A minibinder against a scabin-related ADP-ribosyltransferase

The starting design was a 68-residue minibinder that sat with its first strand paired against a strand of its target, a scabin-related ADP-ribosyltransferase from Kitasatospora. All structures and binding outcomes here were computed, with no measured affinities behind them.

Target sequence: MLAGATPILVHNCNSVYRADTRGHDEIFANGFEPKGDNVDINQHVHENRPDSGFVSTSKTKEAAEGFADDTYMGDETHIYKVRGSGIDVNAHFGADSPYPWEEEIAVAGKIHPHDIEGVWNHLGEWTANPGFRR

Starting binder sequence: QLSPEQRASRRRLLAMVAAIRSAQAELGIDYDDPDDTLAIIETPDGFFVARAGDPAIERVRRRVERQQ

In silico complex, binder last:
């Protein structure tokens, strides 16, 4: 259930960013799957539900890098650049946003491989996804 | 195999995704303008999506609240 009748703002920028410990061999093949189908944005953000239908991304590359640092990804750090849109968590929750520095864009459903432009590894080296469709 | 509850959740997720993508295509969203955003409201008839600031958003919101 979305937050009653309150409108939810959706971010439409060309790129969002996801920090992930999985490498491009897996991600360029499979994309990013949500853990489940629950589209309650409040439960996703405040309860971190294991059945969430959202894939978390960051509005900026810098925010995704900060998340990787904060969660100690180290040498497993991968920053994926993704074409996608989703709920702008900070715009939706305002002052009640619990982790505003994450700049989260909550993407509903799967991020398909053809929407993944590429990835920076922990050394900042870029690998383009040959399956990306412009 | 999904339970009936899980199938309903999957349908709702897919409906949200479809409503957003349909609105993006129909409205000609400018992906280079970070302020060209959508607003989404869940209604008994599905997800209503329009540009943020569209007066229809407030009309739909009031209609949904009257039905609760």
């Amino acid at each position: 259930m979305l937050a009653g009748a309150t409108p939810i703002l959706v971010h439409n920028c060309n790129s969002v960013y996801r920090a992930d410990t999985r490498g491009h061999d897996e991600i360029f093949a499979n994309g990013f799957e949500p853990k489940g189908d629950n589209v309650d944005i409040n439960q996703h953000v405040h309860e971190n539900r294991p059945d969430s239908g959202f894939v978390s991304t960051s509005k900026t590359k810098e925010a995704a890098e900060g998340f990787a640092d904060d969660t100690y990804m180290g040498d497993e750090t991968h920053i994926y650049k993704v074409r996608g849109s989703g709920i702008d968590v900070n715009a939706h929750f305002g002052a009640d946003s619990p982790y505003p520095w994450e700049e989260e864009i909550a993407v509903a459903g799967k991020i398909h491989p053809h929407d993944i432009e590429g990835v920076w590894n922990h050394l900042g080296e870029w690998t383009a996804n040959p399956g990306f469709r412009r | 195999q999904l339970s009936p509850e899980q199938r309903a959740s999957r349908r709702r997720l897919l409906a949200m995704v479809a409503a957003i993508r349909s609105a993006q295509a129909e409205l000609g969203i400018d992906y280079d303008d970070p302020d060209d955003t959508l607003a989404i409201i869940e209604t008994p008839d599905g997800f209503f999506v329009a540009r943020a600031g569209d007066p229809a958003i407030e009309r739909v919101r009031r209609r949904v609240e009257r039905q609760q």

Binder Leu38 and Ile40 made the pairing, through backbone hydrogen bonds to target Val10 and Ile8. On the binder's first helix, Leu13, Met16 and Val17 covered a patch around target Val39, Phe54 and Ala108, while binder Arg10 formed a salt bridge with target Asp37. The loop after that helix met target Asn12 and Asn14, and the second helix rested on target Ala5 and Pro7. Each variant made several replacements at once in the running best, initially this binder.

The first variant had leucine in place of Arg10, valine in place of Ile41 and methionine in place of Glu65. The predicted effect was weaker binding. Leucine could not keep the salt bridge to target Asp37, and valine offered less side chain to target Pro7. Either might have mattered, but the variant could not be placed reliably on the target, so its new contacts were unknown.

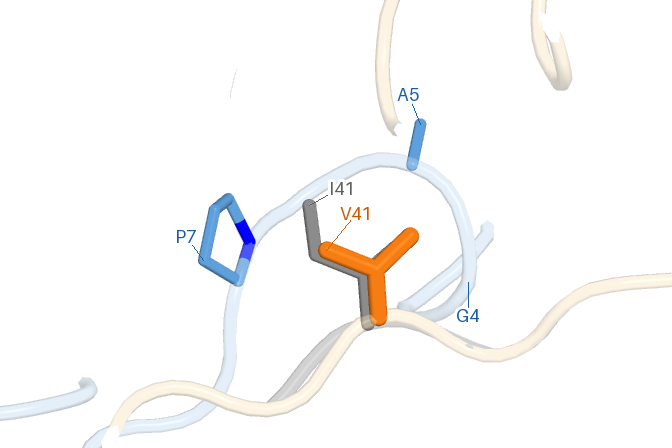
Valine (orange) in place of binder Ile41 (gray), with target Gly4, Ala5 and Pro7 in blue. Throughout, dashed lines are the polar contacts of just the one model drawn; the text follows the consensus of the predictions, so the two can differ.

What alanine in place of Ser9, glycine in place of Ala39 and arginine in place of Glu42 produced was much weaker predicted binding. All three original residues had only grazed the target, and no dependable complex emerged, so the contacts did not explain the loss. Glycine may have made the binder's pairing strand too flexible.

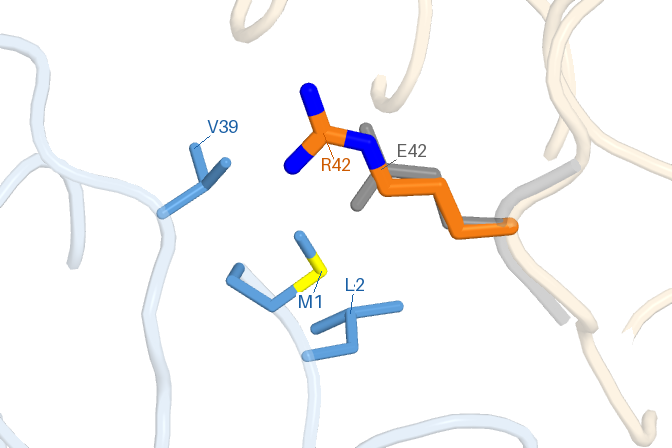
Arginine in place of binder Glu42, overlaid on the earlier pose near target Met1, Leu2 and Val39.

All told, a variant with valine in place of Ser9, alanine in place of Leu13, methionine in place of Gln24 and aspartate in place of Tyr31 was predicted to bind far more weakly. Its placement was uncertain. Alanine probably could not fill the space leucine had occupied among target Asp37, Val39, Ala108 and Gly109, and methionine lacked the amide suited to hydrogen bonding with target Asn12 and Ser85.

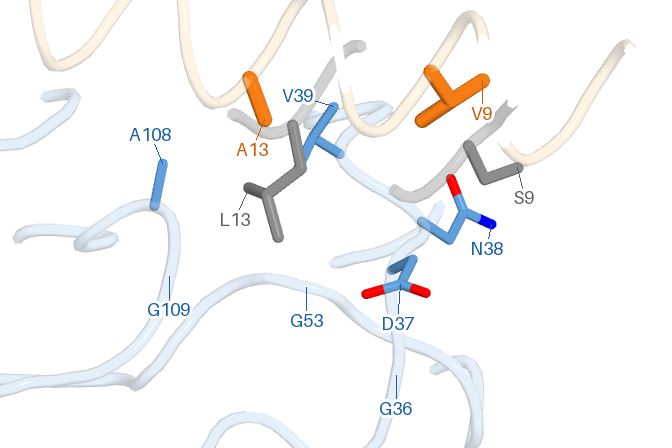
Alanine in place of binder Leu13 and valine in place of Ser9, near target Asp37, Val39 and Ala108.

Modelled with the target, the variant carrying isoleucine in place of Val17, tyrosine in place of Leu38, lysine in place of Ala52 and histidine in place of Glu65 seemed a much weaker binder. Binder Leu38 had paired with target Val10 and leaned on target Asn12. A ring might have crowded that junction, though there was no trustworthy structure to confirm it.

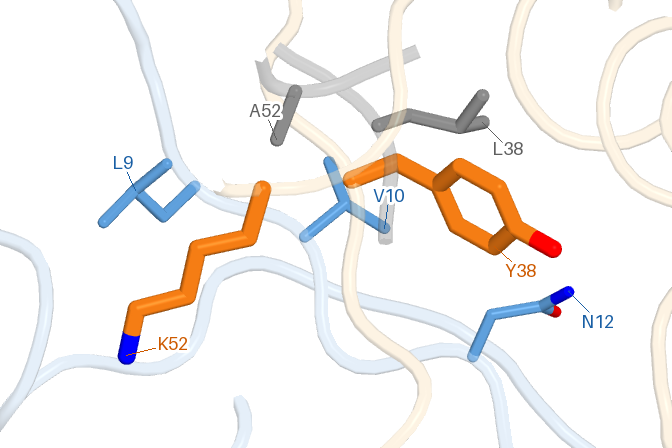
Tyrosine in place of binder Leu38 and lysine in place of Ala52, beside target Leu9, Val10 and Asn12.

Next came valine in place of both Ile40 and Ile41, glutamate in place of Ala52 and tyrosine in place of Arg61. The expected effect was that binding weakened. The isoleucines had lain against target Pro7, Ile8 and Val10. Valine suits a strand but is a carbon smaller, so thinner packing was a plausible cause, although the new arrangement stayed unresolved.

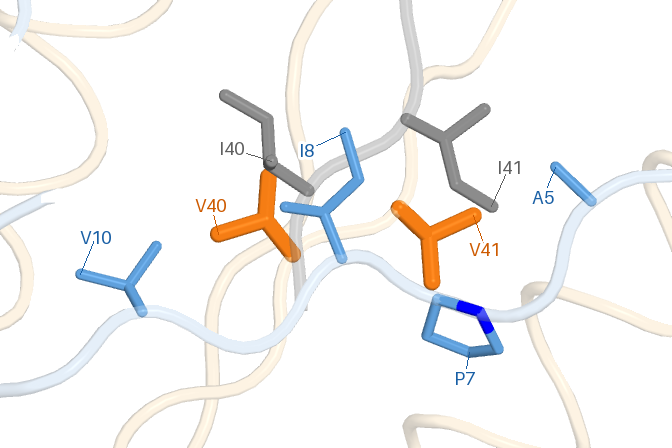
Valines in place of binder Ile40 and Ile41, with target Ala5, Pro7, Ile8 and Val10.

Glycine in place of Leu13, methionine in place of Gln24, leucine in place of Ile29 and histidine in place of Phe47 produced a large fall in predicted binding. No clear binding mode was found. Glycine removed a side chain that had reached target Val39 and Ala108, and it tends to loosen helices. The glutamine that bonded to target Asn12 and Ser85 was also gone. The starting design remained the running best.

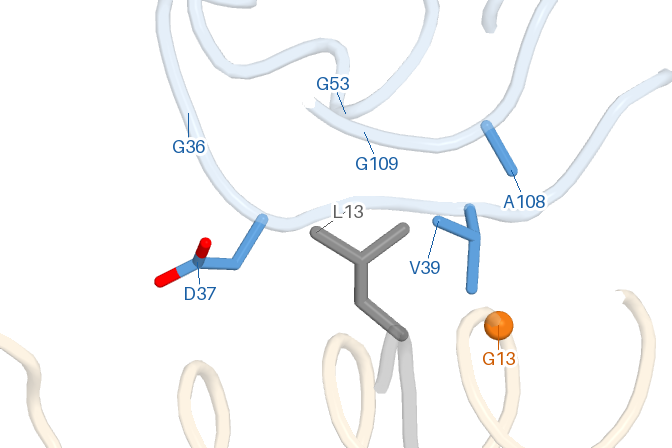
Glycine in place of binder Leu13, facing target Asp37, Val39, Ala108 and Gly109.

Taken together, phenylalanine in place of Tyr31, asparagine in place of Asp33 and methionine in place of Glu42 were predicted to strengthen binding. Phenylalanine kept tyrosine's contact with target Asn12 and its backbone bond to target Asn14, and added target Cys13. The asparagine brushed target Asn12, the methionine brushed target Val39, and binder Leu13 now reached target Gly53. Losing the hydroxyl may have let the ring settle better, but two negative charges disappeared too, so the credit could not be divided. This became the running best.

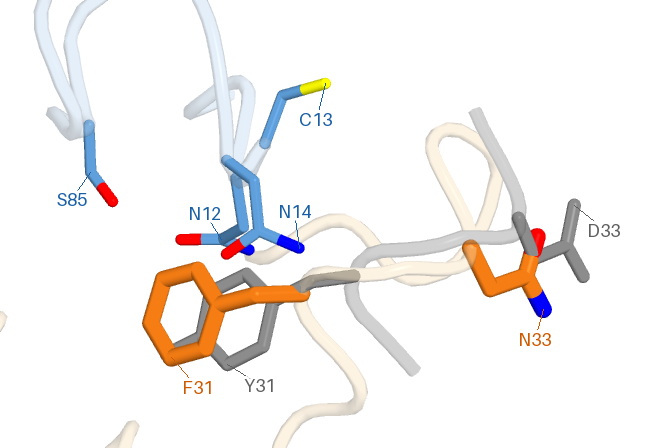
Phenylalanine in place of binder Tyr31 and asparagine in place of Asp33, near target Asn12, Cys13 and Asn14.

With valine in place of Met16, leucine in place of Asp32 and valine in place of Ile40, the modelled binder appeared far weaker. It found no settled position. Methionine had spanned target Val39, Phe54 and Ala108, a reach that valine probably could not match, and leucine had no polar group to take over aspartate's hydrogen bond to target Asn14.

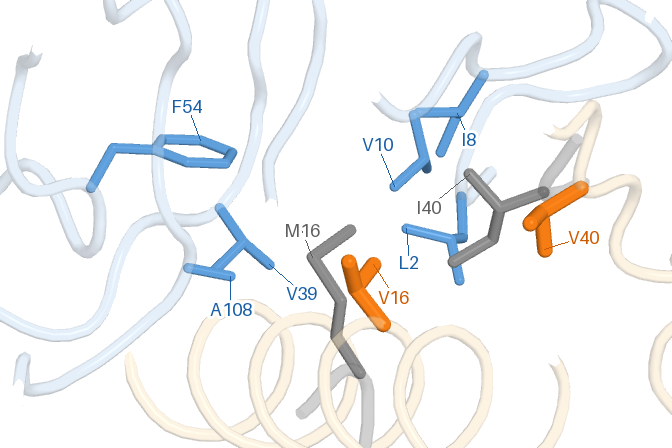
Valines in place of binder Ile40 and Met16, with target Ile8, Val10, Val39 and Phe54.

With lysine in place of Arg10, threonine in place of Asp32 and tyrosine in place of Ile41, the predicted effect was much weaker binding. Lysine kept a positive charge for target Asp37, and threonine could in principle still bond to target Asn14, though both were shorter than the residues they replaced. Tyrosine may have been too bulky against target Pro7. The modelled complex was too uncertain to separate these possibilities.

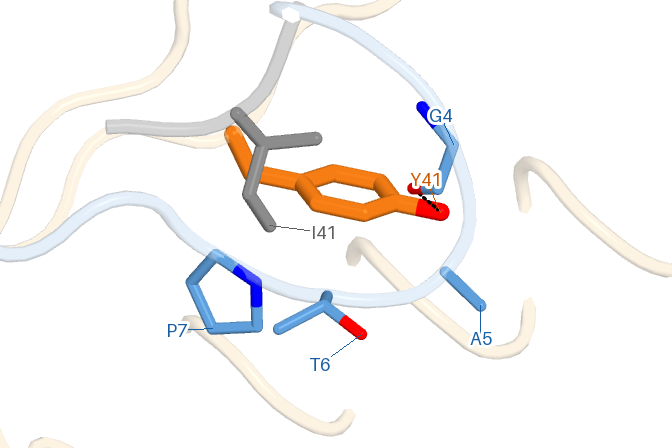
Tyrosine in place of binder Ile41, beside target Gly4, Ala5, Thr6 and Pro7.

What came of valine in place of Arg12, leucine in place of Phe31 and arginine in place of Leu38 was far weaker computed binding. The variant gave up the ring lying on target Asn12 and Cys13, shortened a side chain touching target Val39, and brought a charge to the strand pairing. Burying that charge could have been costly, but the new contacts could not be established.

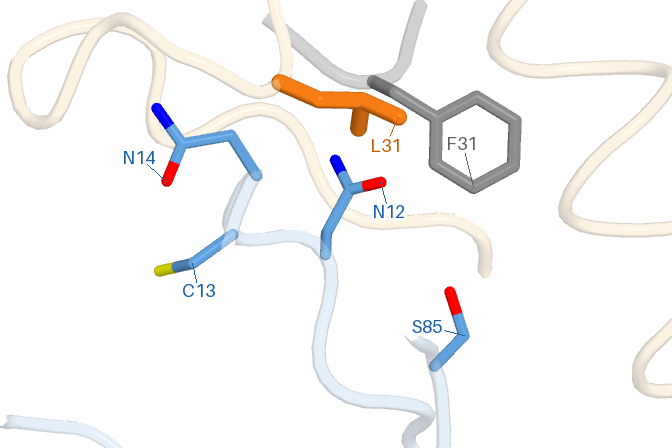
Leucine in place of binder Phe31, with target Asn12, Cys13, Asn14 and Ser85.

Overall, the variant with proline in place of both Phe31 and Thr37 and valine in place of Arg59 was expected to bind much more weakly. No convincing complex formed in the model. Proline restricts the backbone and lacks an amide hydrogen, so it may have disturbed the loop's backbone bond to target Asn14 or the entry into the binder's strand. Binder Arg59 had made no lasting target contact.

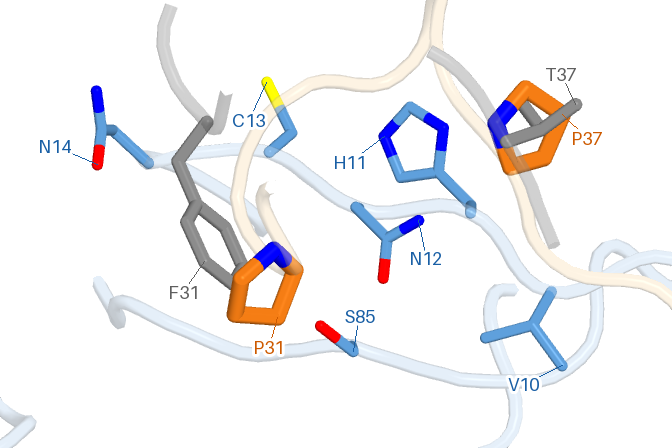
Prolines in place of binder Phe31 and Thr37, overlaid on the earlier pose along target Val10 to Asn14.

Another variant had phenylalanine in place of Leu38, leucine in place of Ala39, aspartate in place of Phe47 and glutamine in place of Arg61. Modelled with the target, it seemed a far weaker binder. Its position was ill defined, but two larger side chains might have obstructed pairing along target Ile8 to Val10. Trading a ring for a charge on the binder's second strand might also have unsettled its fold.

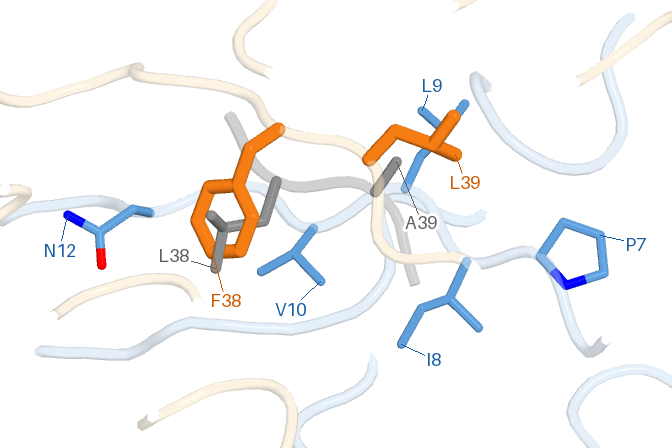
Phenylalanine in place of binder Leu38 and leucine in place of Ala39, opposite target Pro7 to Val10 and Asn12.

With asparagine in place of Gln1, lysine in place of Arg12, glutamate in place of Leu14 and valine in place of Thr37, the predicted effect was much stronger binding. Threonine had only skimmed target Val10 and Asn12, whereas valine packed against target Leu9 and His11. With a methyl where the hydroxyl had been, it plausibly offered that strand a better nonpolar partner of the same shape, though it was never tested alone. Lysine kept the contact with target Val39, and binder positions 1 and 14 still had no steady partner.

Elsewhere, binder Ser9 and Arg10 gained hydrogen bonds to target Asp37, and binder Phe31 reached target Arg83. Some packing was lost, between binder Arg10, Leu13 and Leu38 and target Asp37, Ala108 and Asn12, respectively. All four replacements were carried into the new running best.

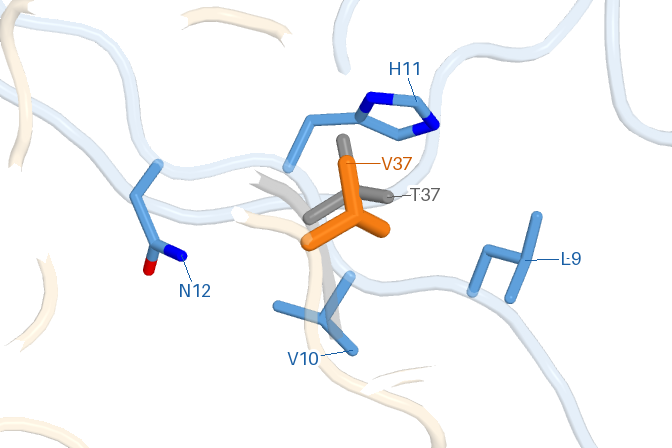
Valine in place of binder Thr37, with target Leu9, Val10, His11 and Asn12.

Glutamate in place of Arg21, asparagine in place of Gln24, phenylalanine in place of Leu38 and leucine in place of Ile41 produced much weaker predicted binding. Glutamate lost arginine's hydrogen bond to target His112. The shorter asparagine held target Asn12 but missed Ser85, and leucine held target Pro7 but missed Ala5. Phenylalanine kept the backbone bond to target Val10 and added packing there, which apparently did not compensate. Binder Asp36 also lost its bond to target Asn12.

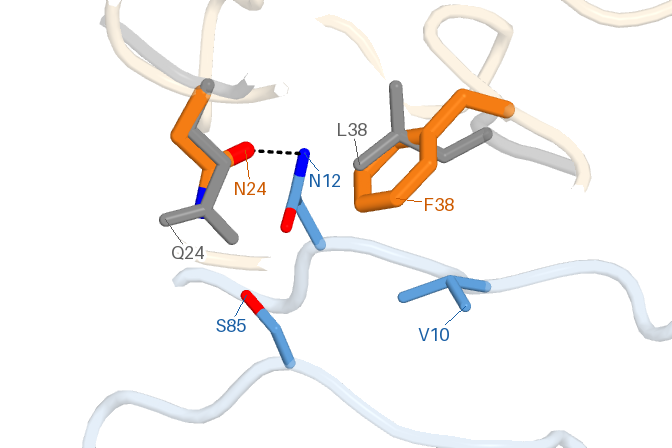
Phenylalanine in place of binder Leu38 and asparagine in place of Gln24, near target Val10, Asn12 and Ser85.

All told, the variant with glycine in place of Met16 and leucine in place of both Val37 and Ile41 was computed to bind far more weakly. It could not be positioned with any assurance. Glycine removed the side chain covering target Val39, Phe54 and Ala108. Both leucines replaced beta-branched residues, which favor an extended backbone and may have helped the strands pair.

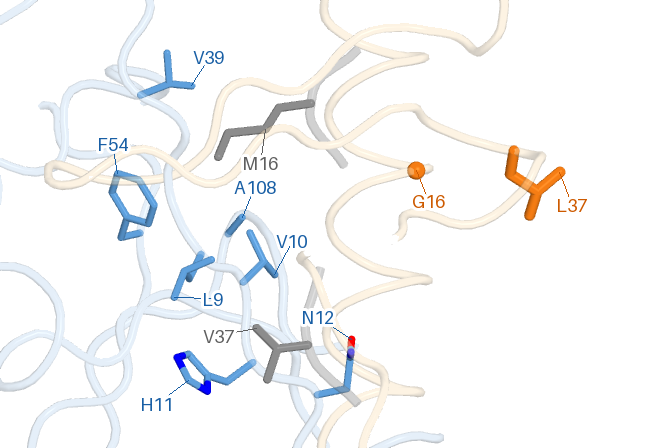
Leucine in place of binder Val37 and glycine in place of Met16, overlaid on the earlier pose near target Leu9, His11, Val39 and Phe54.

In the model, valine in place of Phe31, leucine in place of Asp36, alanine in place of Ile57 and phenylalanine in place of Glu65 made a seemingly much weaker binder. The geometry remained in doubt. Valine was probably too small to span target Asn12, Cys13 and Arg83 as the ring had, and alanine would have offered target Pro7 less surface.

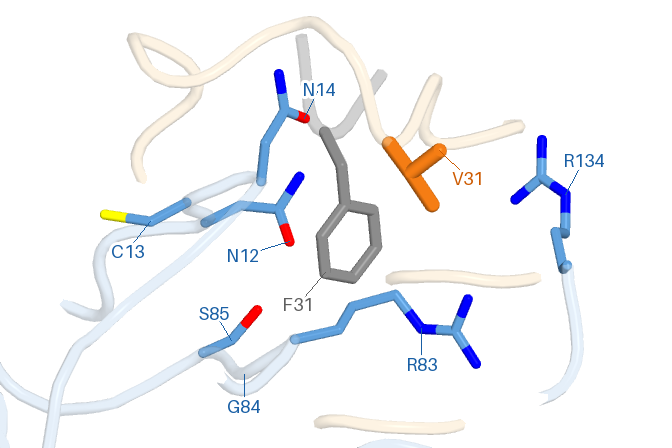
Valine in place of binder Phe31, among target Asn12, Cys13, Asn14 and Arg83.

The computed effect of glutamate in place of Arg10, leucine in place of Met16, arginine in place of Glu65 and glutamate in place of Gln68 was a large loss of binding. Binder position 10 kept its backbone hydrogen bond to target Asp37, but the salt bridge gave way to neighboring negative charges, presumably repelling each other. Leucine retained methionine's partners. The new arginine scarcely reached target Ala5, while binder Glu68 met target Leu2. Packing on target Ile8, His11 and Cys13 also slipped.

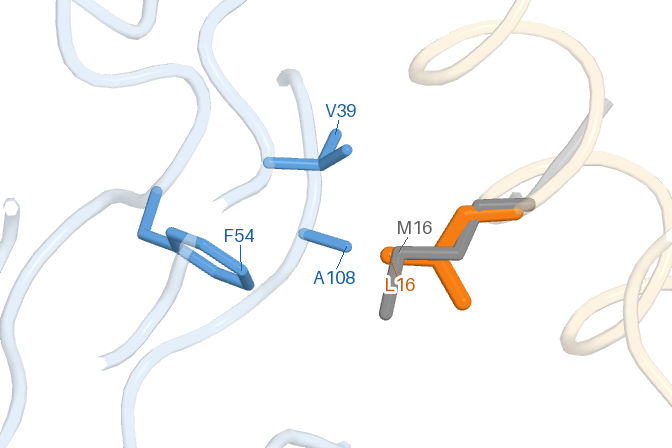
Leucine in place of binder Met16, facing target Val39, Phe54 and Ala108.

What glutamine in place of Arg10, lysine in place of Arg21, histidine in place of Leu38 and glutamate in place of Ala39 produced was far weaker expected binding. No reliable arrangement emerged. Glutamine could not form the salt bridge to target Asp37, and the polar histidine and glutamate probably sat poorly beside the nonpolar target stretch from Pro7 to Val10.

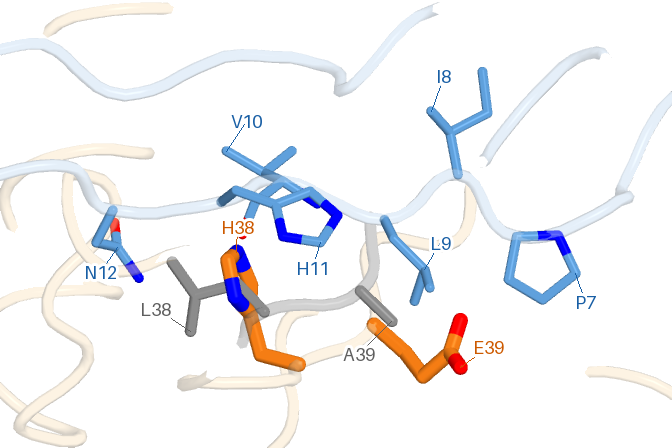
Histidine in place of binder Leu38 and glutamate in place of Ala39, overlaid on the earlier pose along target Pro7 to Asn12.

The best design overall carried Phe31, Asn33 and Met42 together with the later Asn1, Lys12, Glu14 and Val37. Its interface was modelled with confidence, and it was predicted to bind much more strongly than the starting design.

Final binder sequence: NLSPEQRASRRKLEAMVAAIRSAQAELGIDFDNPDDVLAIIMTPDGFFVARAGDPAIERVRRRVERQQ

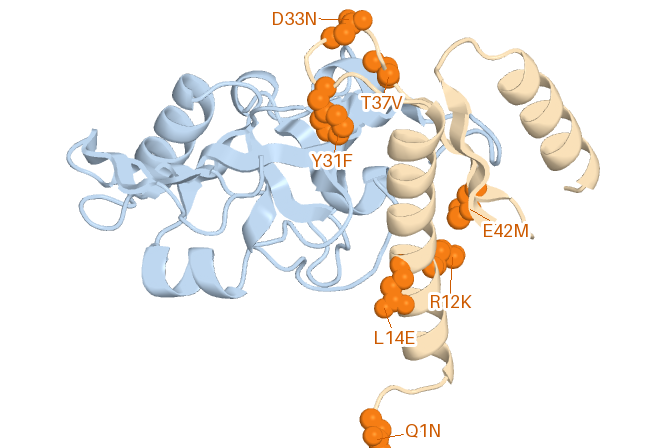
The final complex, with the target pale blue, the binder pale orange and side chains that differ from the start as orange spheres.

The predictions favored a binder that paired its backbone with target Ile8 and Val10 through a nonpolar stretch: valine at binder position 37, leucine at 38, alanine at 39 and isoleucines at 40 and 41. On the first helix they favored the long hydrophobic Leu13 and Met16 over the patch around target Val39. Polar residues flanked that pair, with binder Arg10 facing target Asp37, binder Arg21 bonding to target His112, and binder Gln24 long enough to reach both Asn12 and Ser85 of the target. In the loop they favored phenylalanine at 31 against target Asn12, Cys13 and Arg83, and aspartate at 32 for target Asn14, while the second helix covered target Ala5 and Pro7.

The changes to avoid, on these predictions, were small residues at binder positions 13 and 16, a negative charge at 10, loss of the ring at 31, proline in the loop, and aromatic or charged side chains from 38 to 41. Because every replacement came with others, each of these preferences remained an inference from the variants as a whole.